# Reading a nanobody interface, side chain by side chain

The starting design was a 120-residue nanobody modelled against a DUF6894 family protein from Lichenihabitans sp. Uapishka_5, whose sequence here may represent a single domain.

Target sequence: MPFLFIHLRDSEYCARDEGAEFDTPEAALAFGVKGAVALASEEIGKGHQGTAIVVNIEQEDGTRLLTSAVAVSVSPLMAVESYDIILQ

Starting nanobody: QVQLQESGGGSVQAGGSLRLSCVASGSIRRLLRMDWYRQAPGKQRELVAGIHSDDSTIYGDFVKGRFTISRDNAKNTVYLQMDSLKPEDTAVYYCAAYRFTPSLRLIRYWGHGTQVTVSS

Numbering runs sequentially along each chain, without an antibody numbering scheme. All structures and binding effects here were computed rather than measured, and they could be mistaken.

The nanobody's CDR1 lay along a target helix, with R30 paired to target E42 and L32 and R33 against target F31. In CDR2, D54 formed a salt bridge with target K34, while I58 reached the target's N-terminus. CDR3 set F100, L104 and L106 against a surface built from the helix, strands and loops.

Each mutant was made from, and compared with, the best design up to that point, called the template.

## 1. Positions 98 and 104

The first mutant combined Y to N at position 98 with L to S at position 104, and was predicted to bind far worse. In the template's CDR3, Y98 rested on target A20, and L104 sat among target L8, R9, D10 and Y13. With smaller, polar residues at both sites, no reliable pose emerged. Lost nonpolar packing was a plausible cause, though the two effects could not be separated.

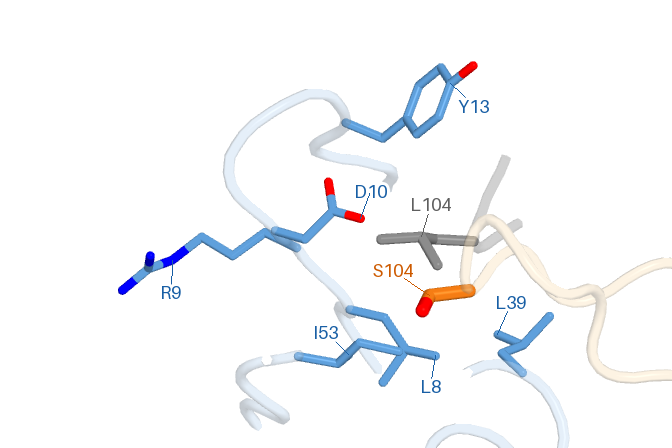
L to S at position 104, laid onto the earlier design's pose near target L8, Y13 and L39, with the old side chain gray, the new one orange and target residues blue. Each close-up shows one of several predicted models, with close polar atoms joined by dashes; the discussion ignores those that don't recur across predictions.

## 2. Positions 104 and 106

L to V at position 104, together with L to S at position 106, was expected to reduce affinity sharply. Binder L106 had packed against target D17 and F31, and the mutant could not be placed with confidence. Valine is shorter than leucine and serine is small and polar, so either could have left this stretch of CDR3 underpacked.

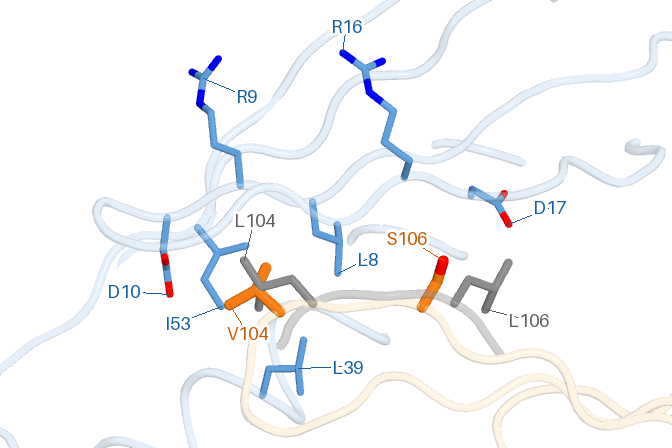
L to V at position 104 and L to S at position 106, with target L8, D17 and L39.

## 3. Position 33

For R to K at position 33, the predicted effect was strongly negative. This CDR1 arginine had hydrogen-bonded to the backbone of target E21 while lying against target F31. Lysine kept the charge, yet the binding pose became uncertain. The site probably depended on arginine's reach and its flat guanidinium group, which can donate hydrogen bonds and pack on a ring at once.

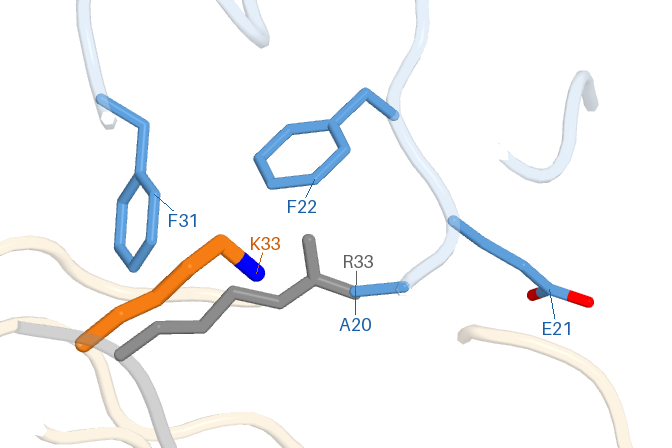
R to K at position 33, beside target E21 and F31.

## 4. Position 59

Y to N at position 59 left predicted binding about the same, so the template was retained. Both side chains, at the edge of CDR2, only grazed target M1. The aromatic ring apparently contributed little there.

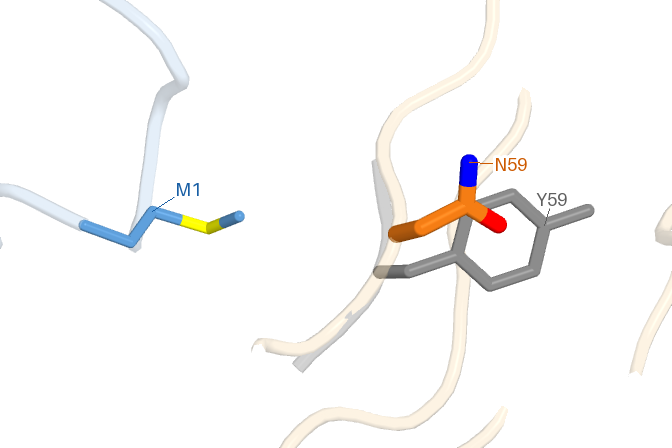
Y to N at position 59, next to target M1.

## 5. Positions 54 and 104

A mutant with D to I at position 54 and L to I at position 104 was predicted to bind much worse, and it yielded no dependable pose. Isoleucine could not reproduce the salt bridge from binder D54 to target K34. At position 104 it preserved hydrophobicity but moved the branch closer to the backbone, which may have altered the fit near target L8. Either substitution could have been responsible.

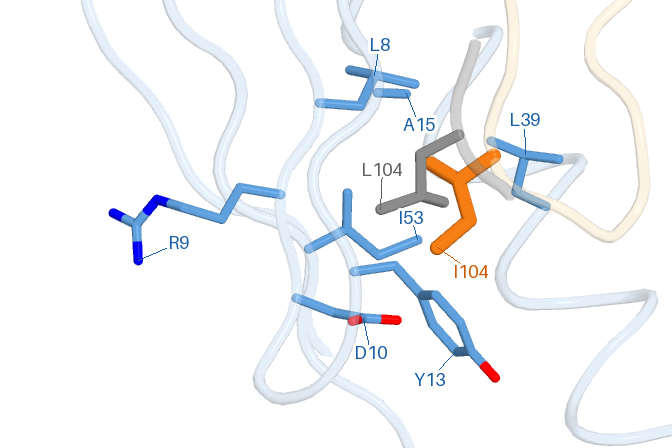
L to I at position 104, among target L8, Y13, L39 and I53.

## 6. Position 59

Y to P at position 59 was expected to enhance affinity, and this mutant became the template. The proline brushed target D23 as well as M1, and elsewhere binder R30 gained packing against target L39. Such light local contact hardly explained the gain. Since asparagine had been neutral, proline's restriction of the backbone seemed a likelier cause than removal of the ring.

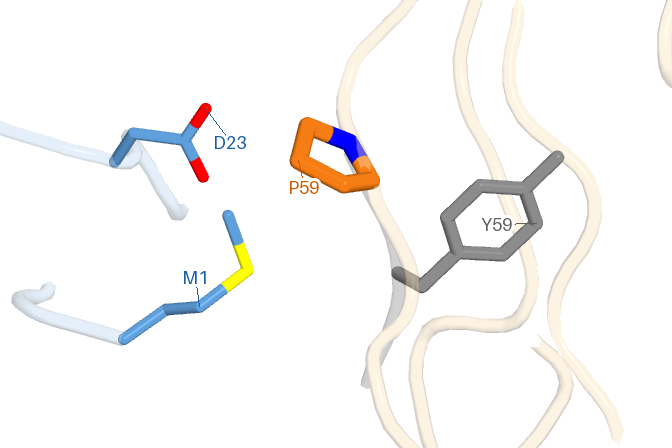
Y to P at position 59, with target M1 and D23.

## 7. Position 98

With Y to L at position 98, the predicted effect was large and negative. The leucine packed on target F31, whereas tyrosine had rested on target A20. Binder F100 gained contact with target G32, and binder R108 hydrogen-bonded to the backbone of target G19, but these additions did not compensate. Hydrophobicity alone seemed a poor replacement for tyrosine's length and shape.

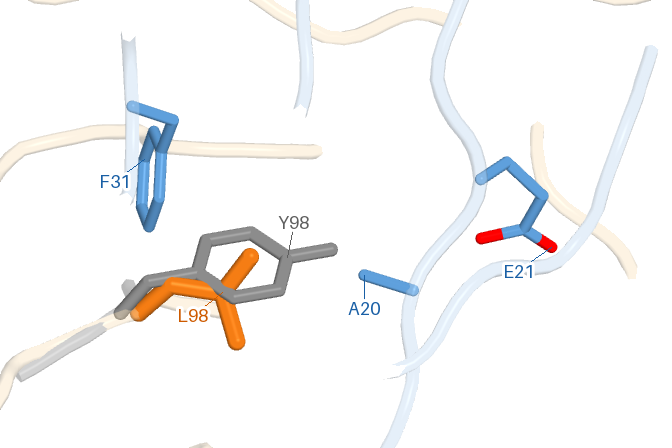
Y to L at position 98, near target A20 and F31.

## 8. Position 98

Made on its own, Y to N at position 98 was expected to reduce affinity greatly. No trustworthy pose remained. With both a nonpolar and a polar replacement faring badly, the large ring against target A20 looked important. This substitution could also have accounted for the first mutant's result, leaving serine's effect at position 104 unknown.

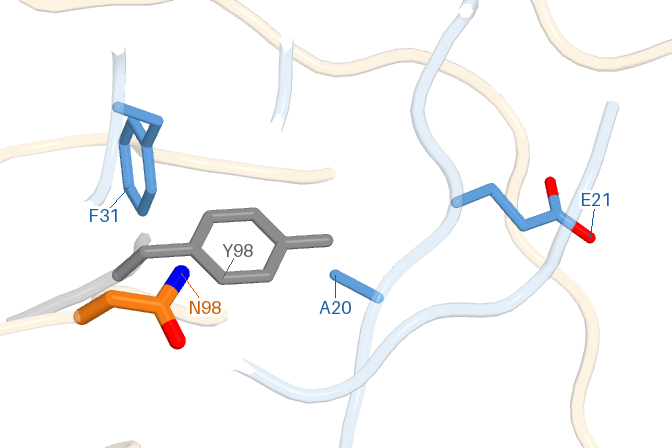
Y to N at position 98, near target A20, E21 and F31.

## 9. Position 106

The mutant carrying L to V at position 106 was predicted to bind far worse. Leucine had spanned target D17 and F31, while the valine version had no well-defined placement. Both residues are nonpolar, so the likely problem was geometry: valine is one carbon shorter and branches next to the backbone.

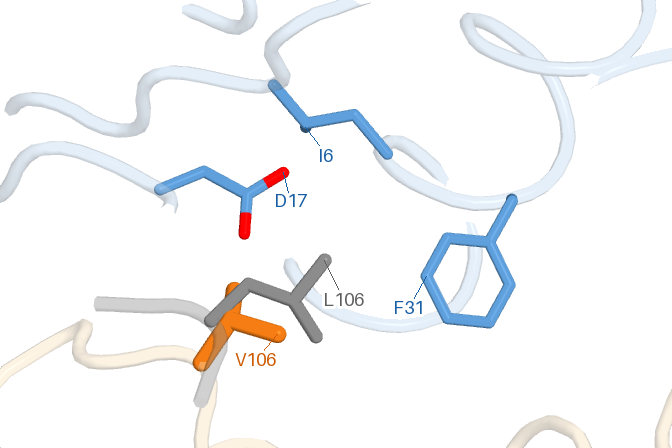
L to V at position 106, with target I6, D17 and F31.

## 10. Position 32

L to D at position 32 had a negative predicted effect. The aspartate kept leucine's contacts with target F31 and K34 and added a salt bridge to that lysine, which also gained a hydrogen bond from binder S53. However, binder D54 lost its own bridge to K34, and framework Y37 lost a hydrogen bond to target E21. One ion pair had replaced another, probably at the cost of putting a charge beside an aromatic ring.

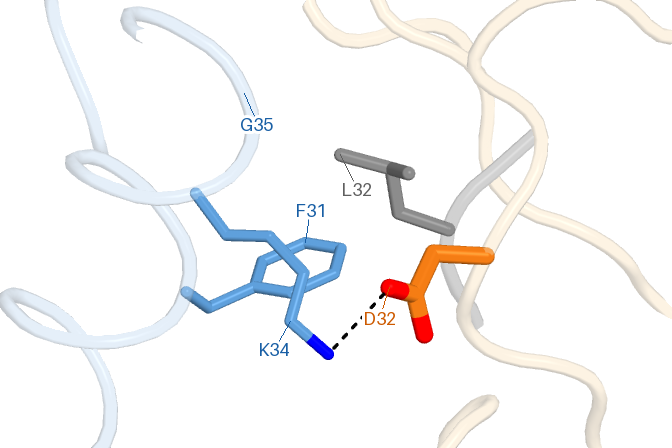
L to D at position 32, against target F31, K34 and G35.

## 11. Position 54

A large reduction in affinity was expected from D to L at position 54. The leucine made no lasting target contact, and binder D55 took over the salt bridge to target K34. Farther away, binder R30 lost target L39, Y37 lost its bond to target E21, and I58 lost target M1. These scattered losses suggested that pairing the lysine from position 55 did not hold the nanobody in the same way.

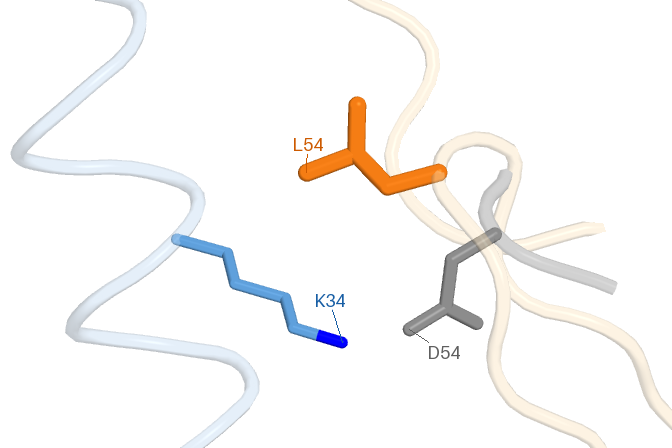
D to L at position 54, near target K34.

## 12. Position 29

After R to F at position 29, the nanobody was predicted to bind much worse. Both residues had only a glancing contact with target E42, although binder L32 lost its packing on target K34. The contacts did not explain so large a drop. A positive charge near the glutamate, or the shape of CDR1, may have mattered.

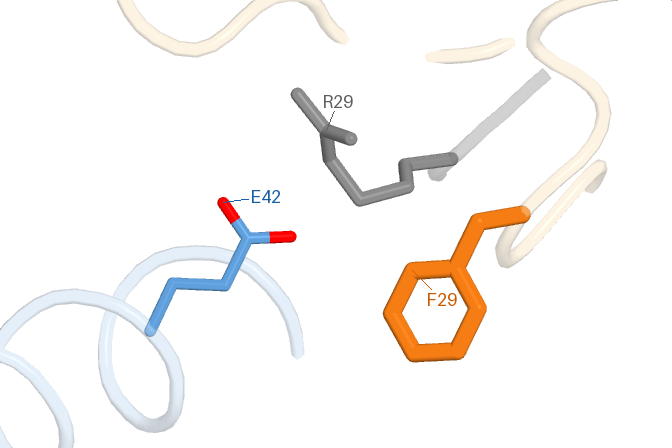
R to F at position 29, beside target E42.

## 13. Position 30

R to N at position 30 was expected to reduce affinity substantially. Arginine had stretched over target A38 and L39 and formed a salt bridge with E42. Asparagine kept A38 and hydrogen-bonded to E42, but no longer reached L39. Binder L32 also lost target K34, while Y98 gained target F31. This end of the helix appeared to favor a partner both long and positively charged.

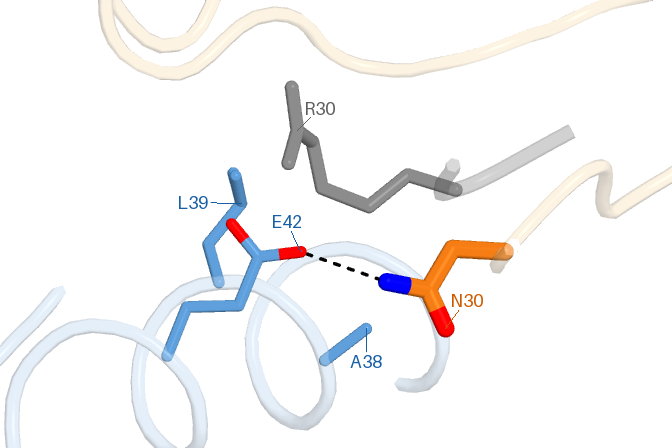
R to N at position 30, along target A38, L39 and E42.

## 14. Position 108

The predicted effect of R to T at position 108 was strongly negative. In the template, this CDR3 arginine only skimmed target F3, E18, G19 and E21. Threonine kept just a light touch on E18, and binder Y37 lost its hydrogen bond to target E21. Although its direct contacts were slight, arginine may have supplied useful positive charge near this acidic loop.

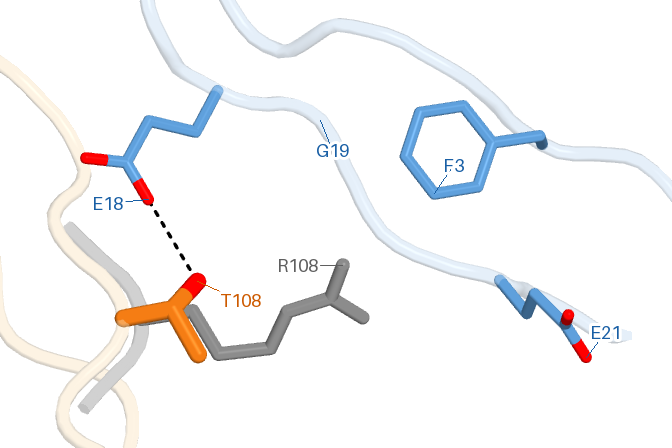
R to T at position 108, with target F3, E18, G19 and E21.

## 15. Positions 32 and 53

Combining L to F at position 32 with S to D at position 53 gave a mutant predicted to bind better, and both substitutions entered the template. The phenylalanine retained target F31 and K34 and extended to A38. Serine had made no consistent contact, whereas D53 formed a salt bridge with target K34, replacing the one from binder D54. Binder F100 also gained target G32. Broader helix coverage and a relocated ion pair were both plausible benefits, but neither was tested alone.

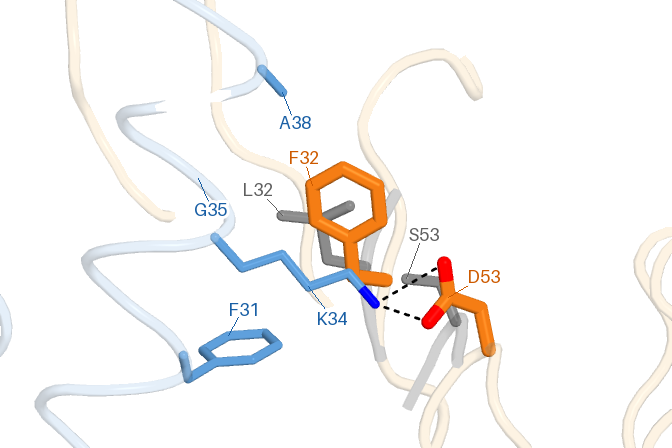
L to F at position 32 and S to D at position 53, by target F31, K34 and A38.

## 16. Positions 106 and 108

L to N at position 106, paired with R to S at position 108, was expected to reduce affinity severely. The complex could not be modelled with confidence. The mutant gave up the leucine against target D17 and F31 and the positive charge near target E18. Each position had already proved sensitive to a single substitution, so both may have contributed.

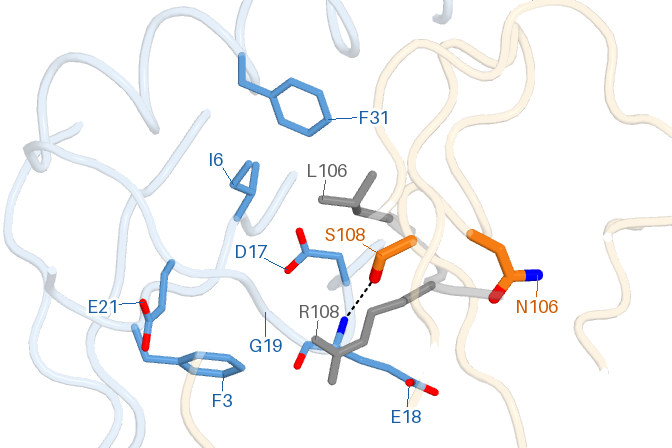
L to N at position 106 and R to S at position 108, near target D17, E18 and F31.

## 17. Position 103

For S to T at position 103, the predicted effect was positive, and the substitution was carried forward. Both residues packed on target Y13, but neighboring binder L104 now also reached I53 in a target strand. Threonine's extra methyl group may have steadied the CDR3 tip and seated that leucine more fully.

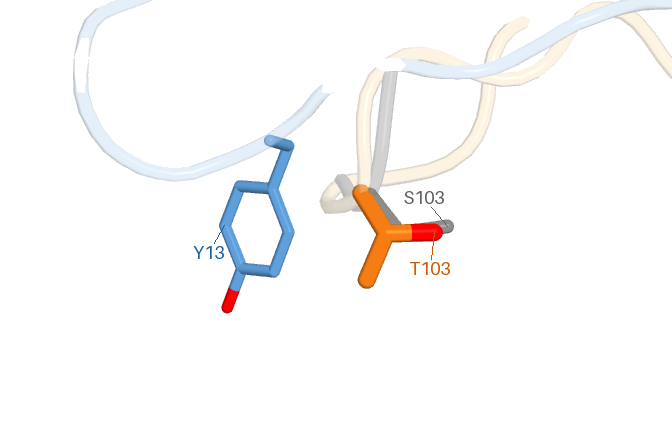
S to T at position 103, against target Y13.

## 18. Positions 58 and 103

The mutant with I to N at position 58 and T to W at position 103 was predicted to bind far worse. Asparagine kept target M1 and added hydrogen bonds to the backbone of target E21 and D23, while tryptophan still packed on target Y13. However, binder G60 lost its backbone hydrogen bond to target D23, and L104 lost target I53. The bulky ring may have displaced CDR3, or asparagine may have shifted CDR2; the pair left this unresolved.

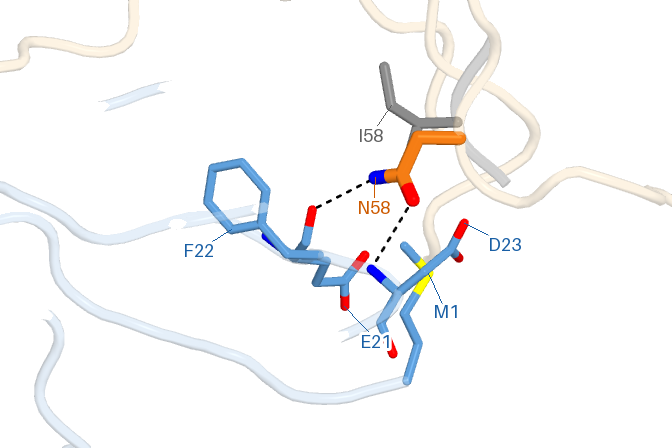
I to N at position 58, with target M1, E21, F22 and D23.

## The best design

Mutant 17 was the best overall, carrying Y to P at position 59, L to F at position 32, S to D at position 53 and S to T at position 103. It was predicted to bind far better than the starting design, with a confidently modelled interface.

Final sequence: QVQLQESGGGSVQAGGSLRLSCVASGSIRRLFRMDWYRQAPGKQRELVAGIHDDDSTIPGDFVKGRFTISRDNAKNTVYLQMDSLKPEDTAVYYCAAYRFTPTLRLIRYWGHGTQVTVSS

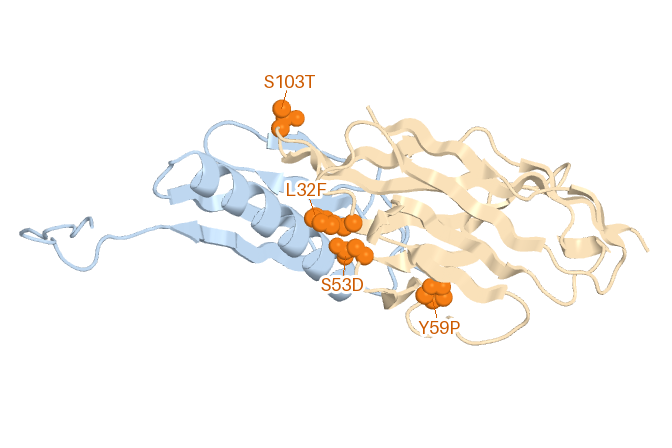
The final complex, with the target pale blue, the nanobody pale orange and side chains that differ from the start as orange spheres.

## What this target wants

The predictions favored close, shape-specific packing around target F31, which met binder F32, R33, H52, F100 and L106. Single substitutions supported arginine at position 33, leucine at 106 and tyrosine at 98, beside target A20. F100 was never varied and L104 never changed alone, so the case for those hydrophobic residues rested mainly on their contacts.

Charge was favored in particular places: arginine at binder position 30 for target E42, arginines at 29 and 108 near acidic target residues, and aspartate at 53 or 54 for target K34. The best design kept both aspartates. At the edges, the predictions preferred proline at 59 and threonine at 103.

They argued against shortening the packing side chains, placing an acid at position 32, making position 54 hydrophobic, or assuming that lysine for arginine or valine for leucine is harmless. New hydrogen bonds and salt bridges did not ensure better predicted binding when established contacts were lost along the way.